An antibody Fv against selenoprotein M

The target is selenoprotein M from Neoptera, a group of winged insects. The modelled binding site joins a helical face, a strand and a loop bearing an arginine.

Target sequence: MAFKNVIFITLLCTYVAAFTNEDIVSARIESCRGCSLNRLPEVKKFIVEDVPAYDRVEVKYISGAPPELILLGTADNELERLPLSQLNREQCNELLQSKGFPKKNKKSEF

Starting Fv: VH: DVQLKQSGPGLVQPSQSLSITCTVSGFSLTNYAVHWVRQSPGKGLEWLGVIESDGATNYNAAFISRLTISKDNSKSQVFFKMNSLQANDTGIYYCGRDNGYFAIGYWGQGTSVTVSS VL: DIQMTQTTSSLSASLGDRVTISCRASQDIDDDLNWYQQKPDGTVKLLIYYTSLLDSGVPSRFSGSGSGTDYSLTISNLEQEDIATYFCQQSWNYPYTFGGGTKLEIK

Here is the predicted structure of the unmutated complex.
């Protein structure tokens, strides 16, 4: 049985069908609010205190939704959906930055 | 520019219903929640409820039996209806857009409501 | 429901003063504390959200601080336009609740 060529073709097709960071135009954070997000204080601090420091990132509250990072393409199409519930605040920032979203300096300290 | 413009009657007879339309511009109701708050001489500022971007509602339990908040996303309108008004419902009623971070970032001009006998 | 208490209902100060307005919650609200300004004409504006984050366009003489149950708004270098009533509001749990307000007057 010689299926080795099939394995290579399958891996290449999967690789080609994926996206790269240069395809990512914007991002969205989806979450519920209230008690389920309140049980994730690290993620809540990321959303409220850190997300405003990123360009091209917005937050949308959806009833019953777990906190997730959604990466968006040029047609506002969803490229990837990444769970945040198991991440701490530092990991949330690192994940977003790894996808091509630099964190700006905090808003002007007064 | 984000704006919330309110309409509705200013004088209401006891036991009648209050209806206020909040017409929004500068943002989409599919992206932002809208809150309702009133201010009265006896109780100060009271949060009445919210309609989320997905259409889900949460009401202050003190008002849930007589309050309905709804919206029409395509018309950029949020509707407030409260039944069985009494004299202590006299006050100023506001709609306001959530800022995305658990605060009311933009407020309508208010609708003054007087419930007279 | 979470009760929000502003024990000072009225406050009088001079131009250029530093003024601090206090707010206490009946339980820990984990920094979910906002401040609003209501002008005499009834116009309401958000000043500060999440304890200390300034809303866009708010002058830097406004600042917020606190934690747990105790929060404060500070106005440095008081100006004539700061004549208003200031309200705290918790957004930790529904129903959202407001303090009774602190009316600021300038001598």

Binder residues are marked HC (heavy chain) or LC (light chain), and unmarked residues belong to the target. Numbering is sequential along each chain. All structures and outcomes here are computed predictions, untested by experiment.

The first mutant combines HC D54I and F102V. HC Asp54 starts out hydrogen bonded to Ser63, while HC Phe102 lies against Arg33, Leu37, Lys44, Val48 and Tyr61. Predicted affinity sinks far below that of the starting design, and no reliable complex emerges. Lost hydrogen bonds, lost bulk or both could be responsible.

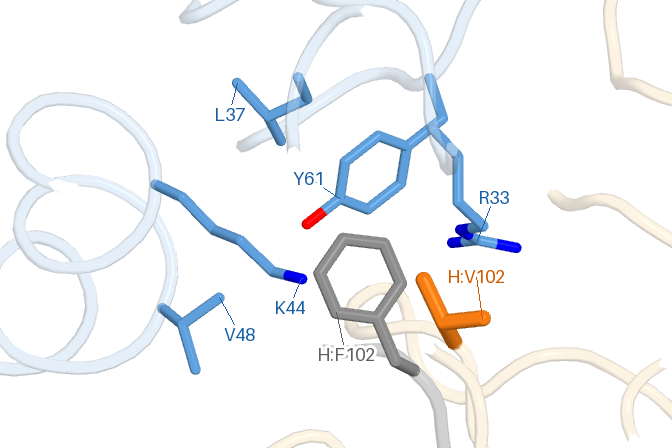
HC F102V near Arg33, Val48 and Tyr61, with the old side chain gray, the new one orange and target residues blue. In every panel, a dashed line is a polar contact in that particular model; the text goes by what most predictions agree on, which may be fewer bonds.

LC L53I and Y96F alter a leucine resting on Val48 and a tyrosine grazing Arg33. The prediction is no gain and no loss, so the starting design stays. LC Ile53 only brushes Val48, LC Phe96 has no steady partner, and the pose shifts. The contacts surrendered seem to count for little.

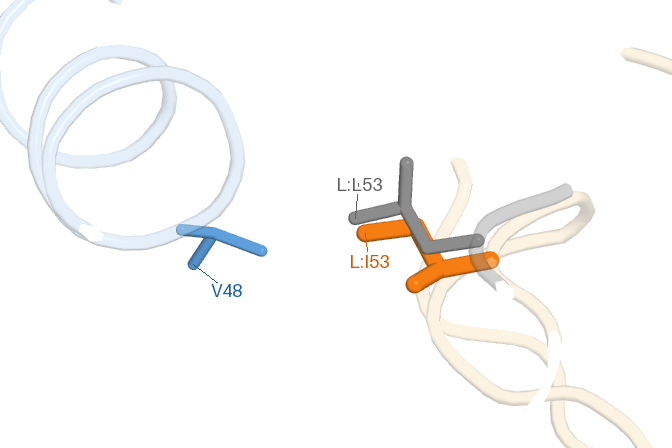
LC L53I beside Val48.

HC F102L shrinks the widely engaged phenylalanine, while LC D30N neutralizes an aspartate at the fringe of Lys45. In predicted binding, the pair leaves the binder on par with the start, and neither is kept. In a shifted pose, HC Leu102 retains only Arg33 and LC Asn30 makes no lasting contact. An aromatic ring at HC 102 appears dispensable.

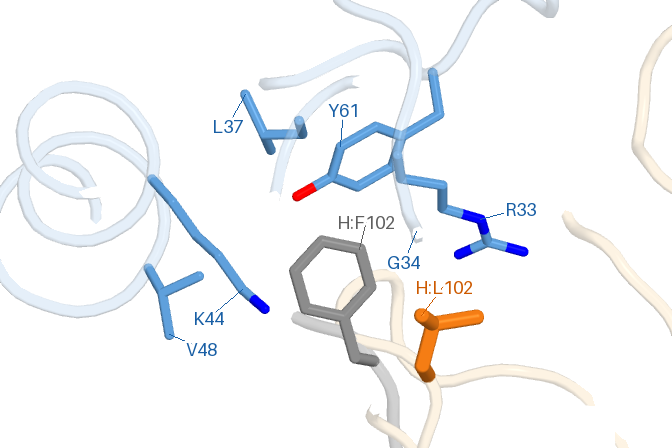
HC F102L among Arg33, Leu37, Lys44, Val48 and Tyr61.

HC D98R reverses the charge of a CDR-H3 residue that forms a salt bridge with Arg33. Swap it in and the Fv ends up a weaker predicted binder. No dependable pose is found, plausibly because two positive side chains now face each other.

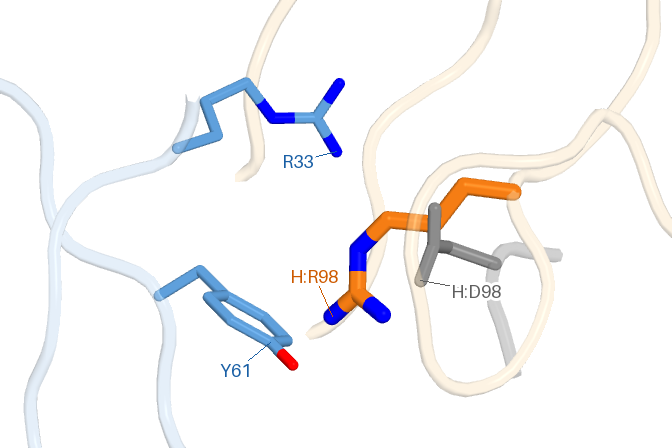
HC D98R with Arg33 and Tyr61.

HC E52R replaces the other acid paired with Arg33, this one in CDR-H2, and LC L54Y changes a residue with no steady contact. Given both, the binder is expected to bind far worse. It cannot be placed with confidence. Repulsion from Arg33 is a reasonable suspicion, although the two mutations are not separated.

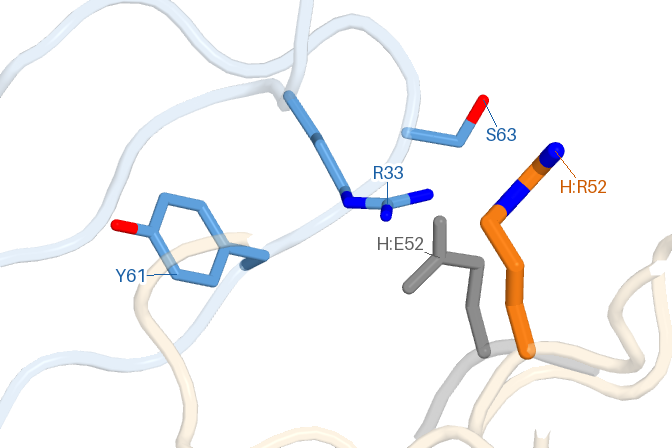
HC E52R with Arg33, Tyr61 and Ser63.

HC A56S and LC W92Y change an alanine skimming Ser63 and a tryptophan that leans on Asn38 and bonds to it through its own backbone. In the model they appear to leave binding about unchanged, and are set aside. LC Tyr92 preserves both interactions, so either ring seems adequate. HC Ser56 remains peripheral, and two nearby hydrogen bonds to the target backbone lapse.

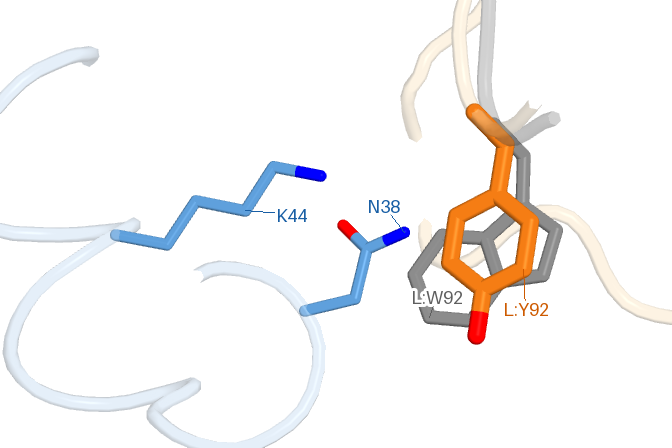
LC W92Y beside Asn38 and Lys44.

HC E52Q keeps the shape of the glutamate that meets Arg33 but removes its charge. This mutant's computed affinity falls far below that of the best design so far, still the starting one. No convincing pose remains. Since glutamine can still form hydrogen bonds, the negative charge itself is probably what matters.

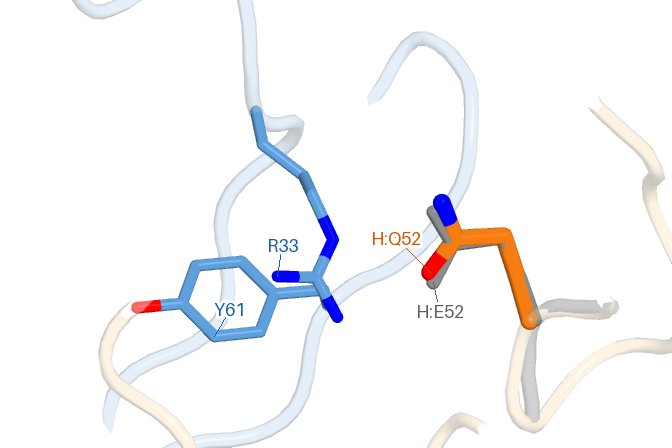
HC E52Q laid onto the earlier design's pose, with Arg33 and Tyr61.

HC A56V enlarges the alanine near Ser63, and LC D31S removes an acid with no regular partner. The mutant is one to drop, with worse predicted binding. Its placement is uncertain, and the sparse original contacts do not explain the loss.

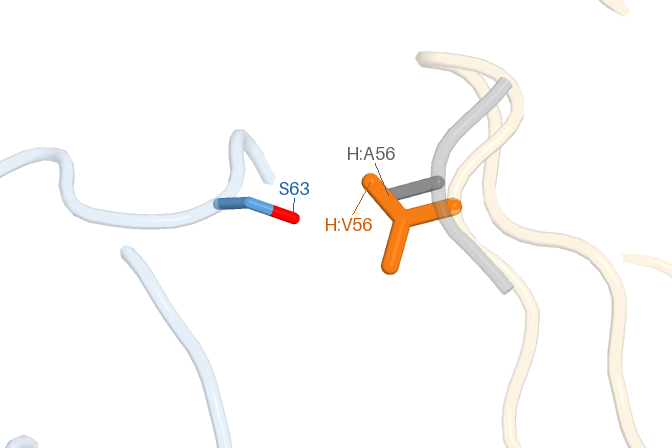
HC A56V beside Ser63.

HC G100N adds a side chain to a glycine whose backbone bonds to Tyr61, and HC F102L again trims the ring between Arg33 and Val48. In predicted binding, this pair makes the binder superior to the start, and both are carried forward. HC Asn100 keeps the Tyr61 bond and adds one to the backbone of Val59, while HC Leu102 touches Arg33 and Tyr61. A firmer hold on the strand may outweigh the bond that HC Ser53 loses to Tyr61, though neither mutation is tested alone.

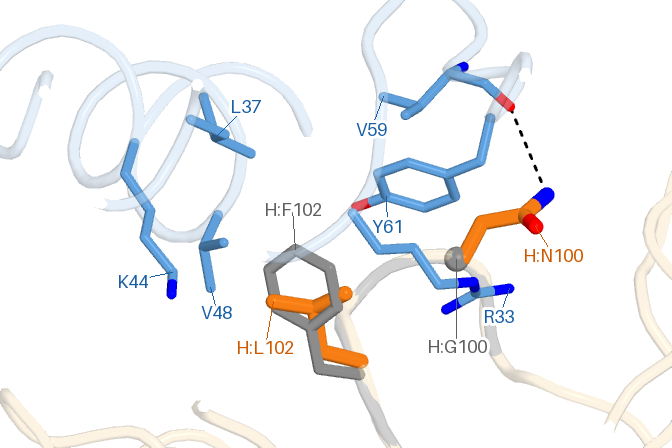
HC G100N and F102L with Arg33, Val48, Val59 and Tyr61.

HC L102V shortens the new leucine lying against Arg33 and Tyr61. With this swap, the Fv ends up a far weaker binder in the prediction. HC Val102 reaches only Arg33, and its neighbours lose the Val59 hydrogen bond and the Pro52 contact. Valine, short and branched near the backbone, probably cannot fill the space or support the loop as leucine and phenylalanine do.

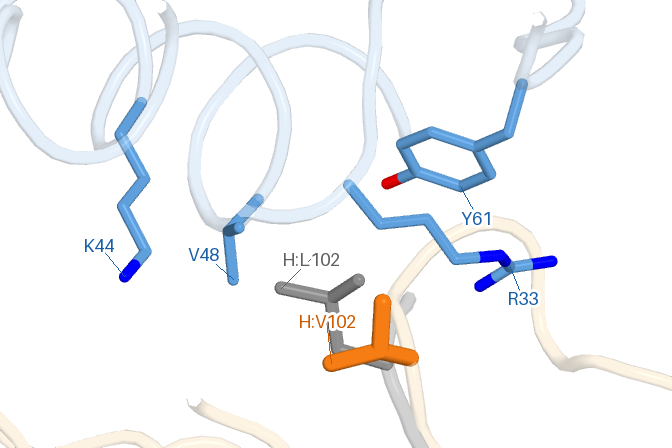
HC L102V among Arg33, Lys44, Val48 and Tyr61.

LC D32N turns the CDR-L1 aspartate that pairs with Lys44 into an amide. If the binder is given this mutation, it is expected to bind worse. LC Asn32 still hydrogen bonds to Lys44, but a neutral partner apparently cannot replace the attraction of a salt bridge.

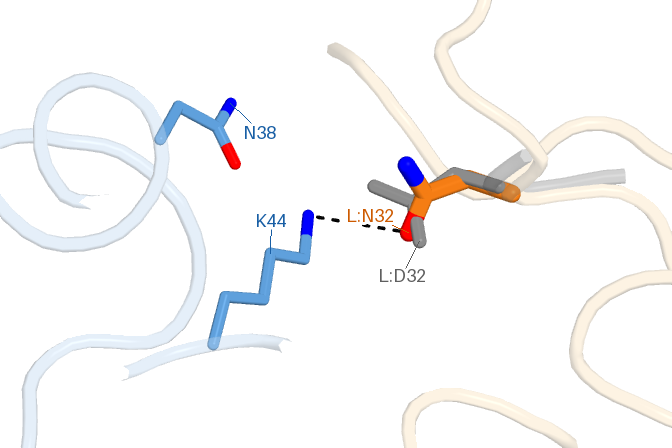
LC D32N with Asn38 and Lys44.

LC D30L and Y50P replace an aspartate lightly touching Pro41 and Lys45 and a tyrosine covering Val48 and Glu49. Together they appear to impair modelled binding. LC Pro50 keeps both neighbours, and the backbone of LC Leu30 bonds to Lys45. LC Asp31 gains a salt bridge to Lys45 but also approaches Glu49. That repulsion, or proline's smaller surface and rigid backbone, may offset the gains.

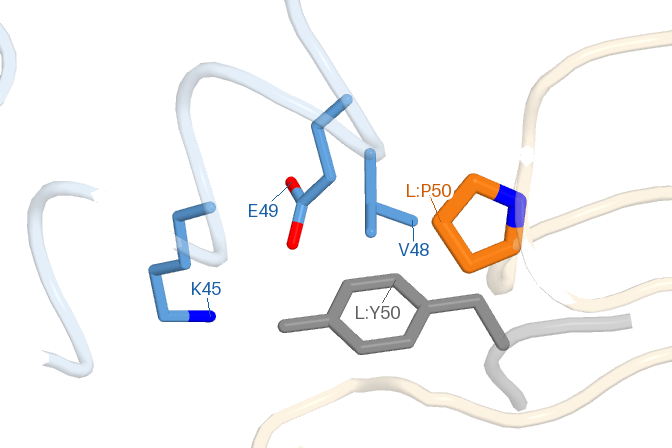
LC Y50P against Lys45, Val48 and Glu49.

HC S53D and N100M change a serine at the edge of Lys60 and Tyr61 and the asparagine bonded to Val59 and Tyr61. Predicted affinity drops below that of the best design so far. HC Asp53 gains a salt bridge to Lys60, while HC Met100 lies along Val59 and Tyr61 and keeps only the backbone bond to the latter. Methionine's side chain cannot donate a hydrogen bond to Val59, which may cost more than the new contacts return.

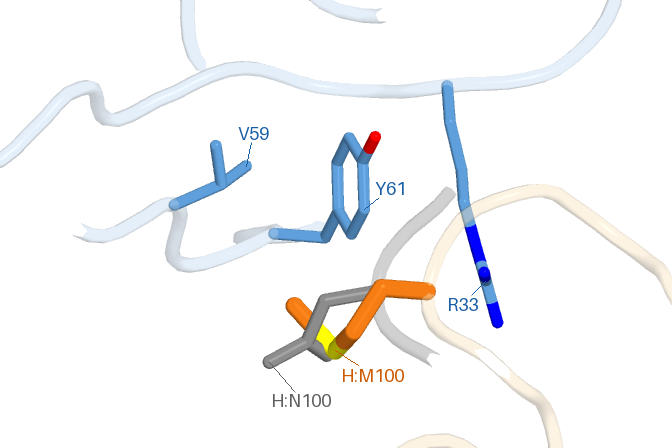
HC N100M with Arg33, Val59 and Tyr61.

HC D54N and LC Y94T alter an aspartate now resting on Ile62 and a tyrosine in glancing contact with Arg33. This mutant is discarded, as it is predicted to bind far worse. HC Asn54 merely grazes Ser63, LC Thr94 has no stable contact, and packing loosens at Arg33 and Tyr61. Either original residue might brace that region, but the contacts do not readily explain so large a loss.

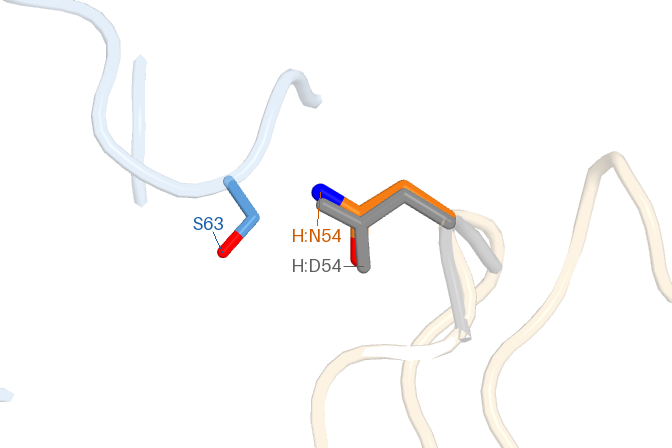
HC D54N beside Ser63, with the old binder laid onto the new pose.

HC D98L puts a hydrocarbon in place of the CDR-H3 acid bridging to Arg33. In expected binding, it makes the binder far inferior to the best design so far. No trustworthy pose results. Both arginine and leucine fare badly here, which suggests that the missing salt bridge is the common cause.

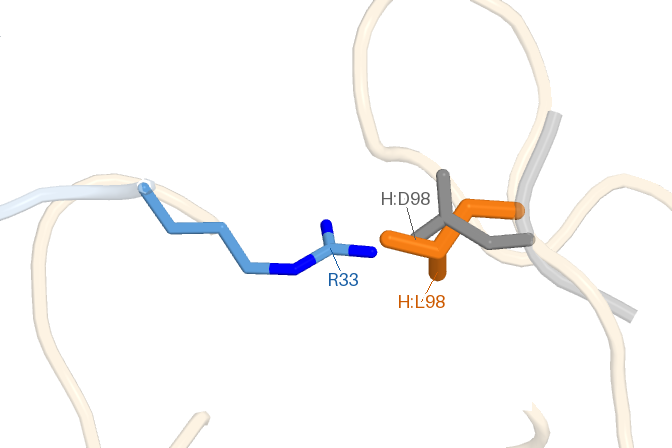
HC D98L laid onto the earlier design's pose, with Arg33.

LC L53N places an amide where a CDR-L2 leucine now only brushes Val48. Swap it in and the Fv becomes a stronger predicted binder, so the mutation is kept. LC Asn53 hydrogen bonds to Glu49, while HC Leu102 gains contact with Val48 and LC Tyr50 with Lys45. A donor probably suits this spot beside a carboxylate better than leucine or isoleucine does.

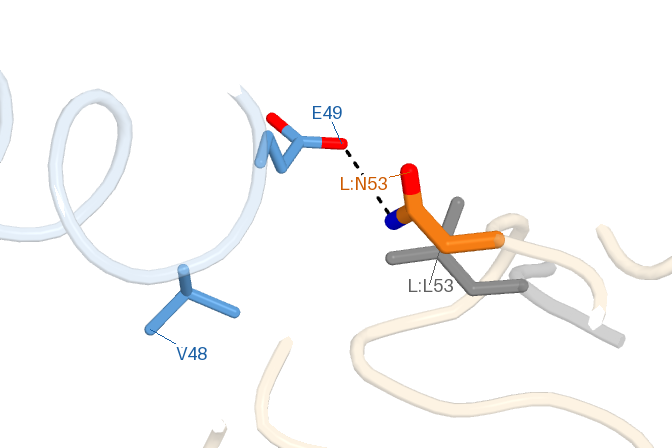
LC L53N beside Val48 and Glu49.

HC N100K and Y101M replace the asparagine holding Val59 and Tyr61 and a tyrosine spread over Val48, Val51, Pro52 and Val59. Given these, the binder is predicted to bind better, and both are retained. HC Lys100 reproduces the asparagine's contacts, including the bond to the Val59 backbone, and HC Met101 rests on Val48 and Pro52. HC Thr30 loses its bond to Lys60. The contacts do not explain the gain, and neither mutation can be credited alone.

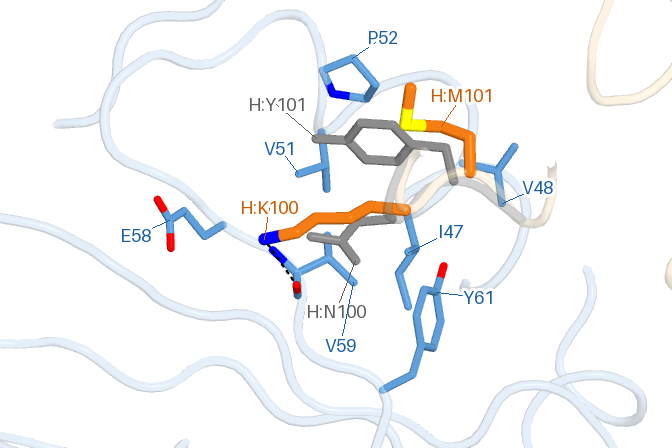
HC N100K and Y101M with Val48, Pro52, Val59 and Tyr61.

This last mutant is the best overall, with a confidently modelled interface and far better predicted binding than the start. It differs from the starting Fv by HC G100K, Y101M and F102L, and LC L53N.

Final Fv: VH: DVQLKQSGPGLVQPSQSLSITCTVSGFSLTNYAVHWVRQSPGKGLEWLGVIESDGATNYNAAFISRLTISKDNSKSQVFFKMNSLQANDTGIYYCGRDNKMLAIGYWGQGTSVTVSS VL: DIQMTQTTSSLSASLGDRVTISCRASQDIDDDLNWYQQKPDGTVKLLIYYTSNLDSGVPSRFSGSGSGTDYSLTISNLEQEDIATYFCQQSWNYPYTFGGGTKLEIK

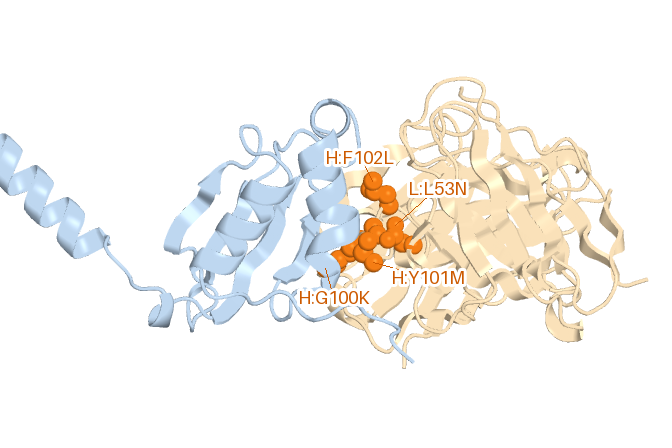
The final complex, with the target pale blue, the binder pale orange and side chains that differ from the start as orange spheres.

The predictions favor, above all, acids facing the target's basic residues: HC Glu52 and HC Asp98 around Arg33, and LC Asp32 opposite Lys44. Along the strand, they favor a residue at HC 100 whose backbone bonds to Tyr61 and whose side chain can donate to the Val59 backbone, as asparagine and lysine can. Beside it, methionine or tyrosine at HC 101 covers Val48 and Pro52, and HC 102 needs a hydrophobic side chain with at least leucine's reach. On the helical face, the preferred design has tyrosine at LC 50, a hydrogen bond donor for Glu49 at LC 53 and an aromatic ring against Asn38 at LC 92.

The changes to avoid are removing the charge of any of those three acids, even with a similar amide, and shortening HC 102 to valine. Replacing HC Asp54 or putting proline at LC 50 also looks risky, though that evidence comes only from paired mutations.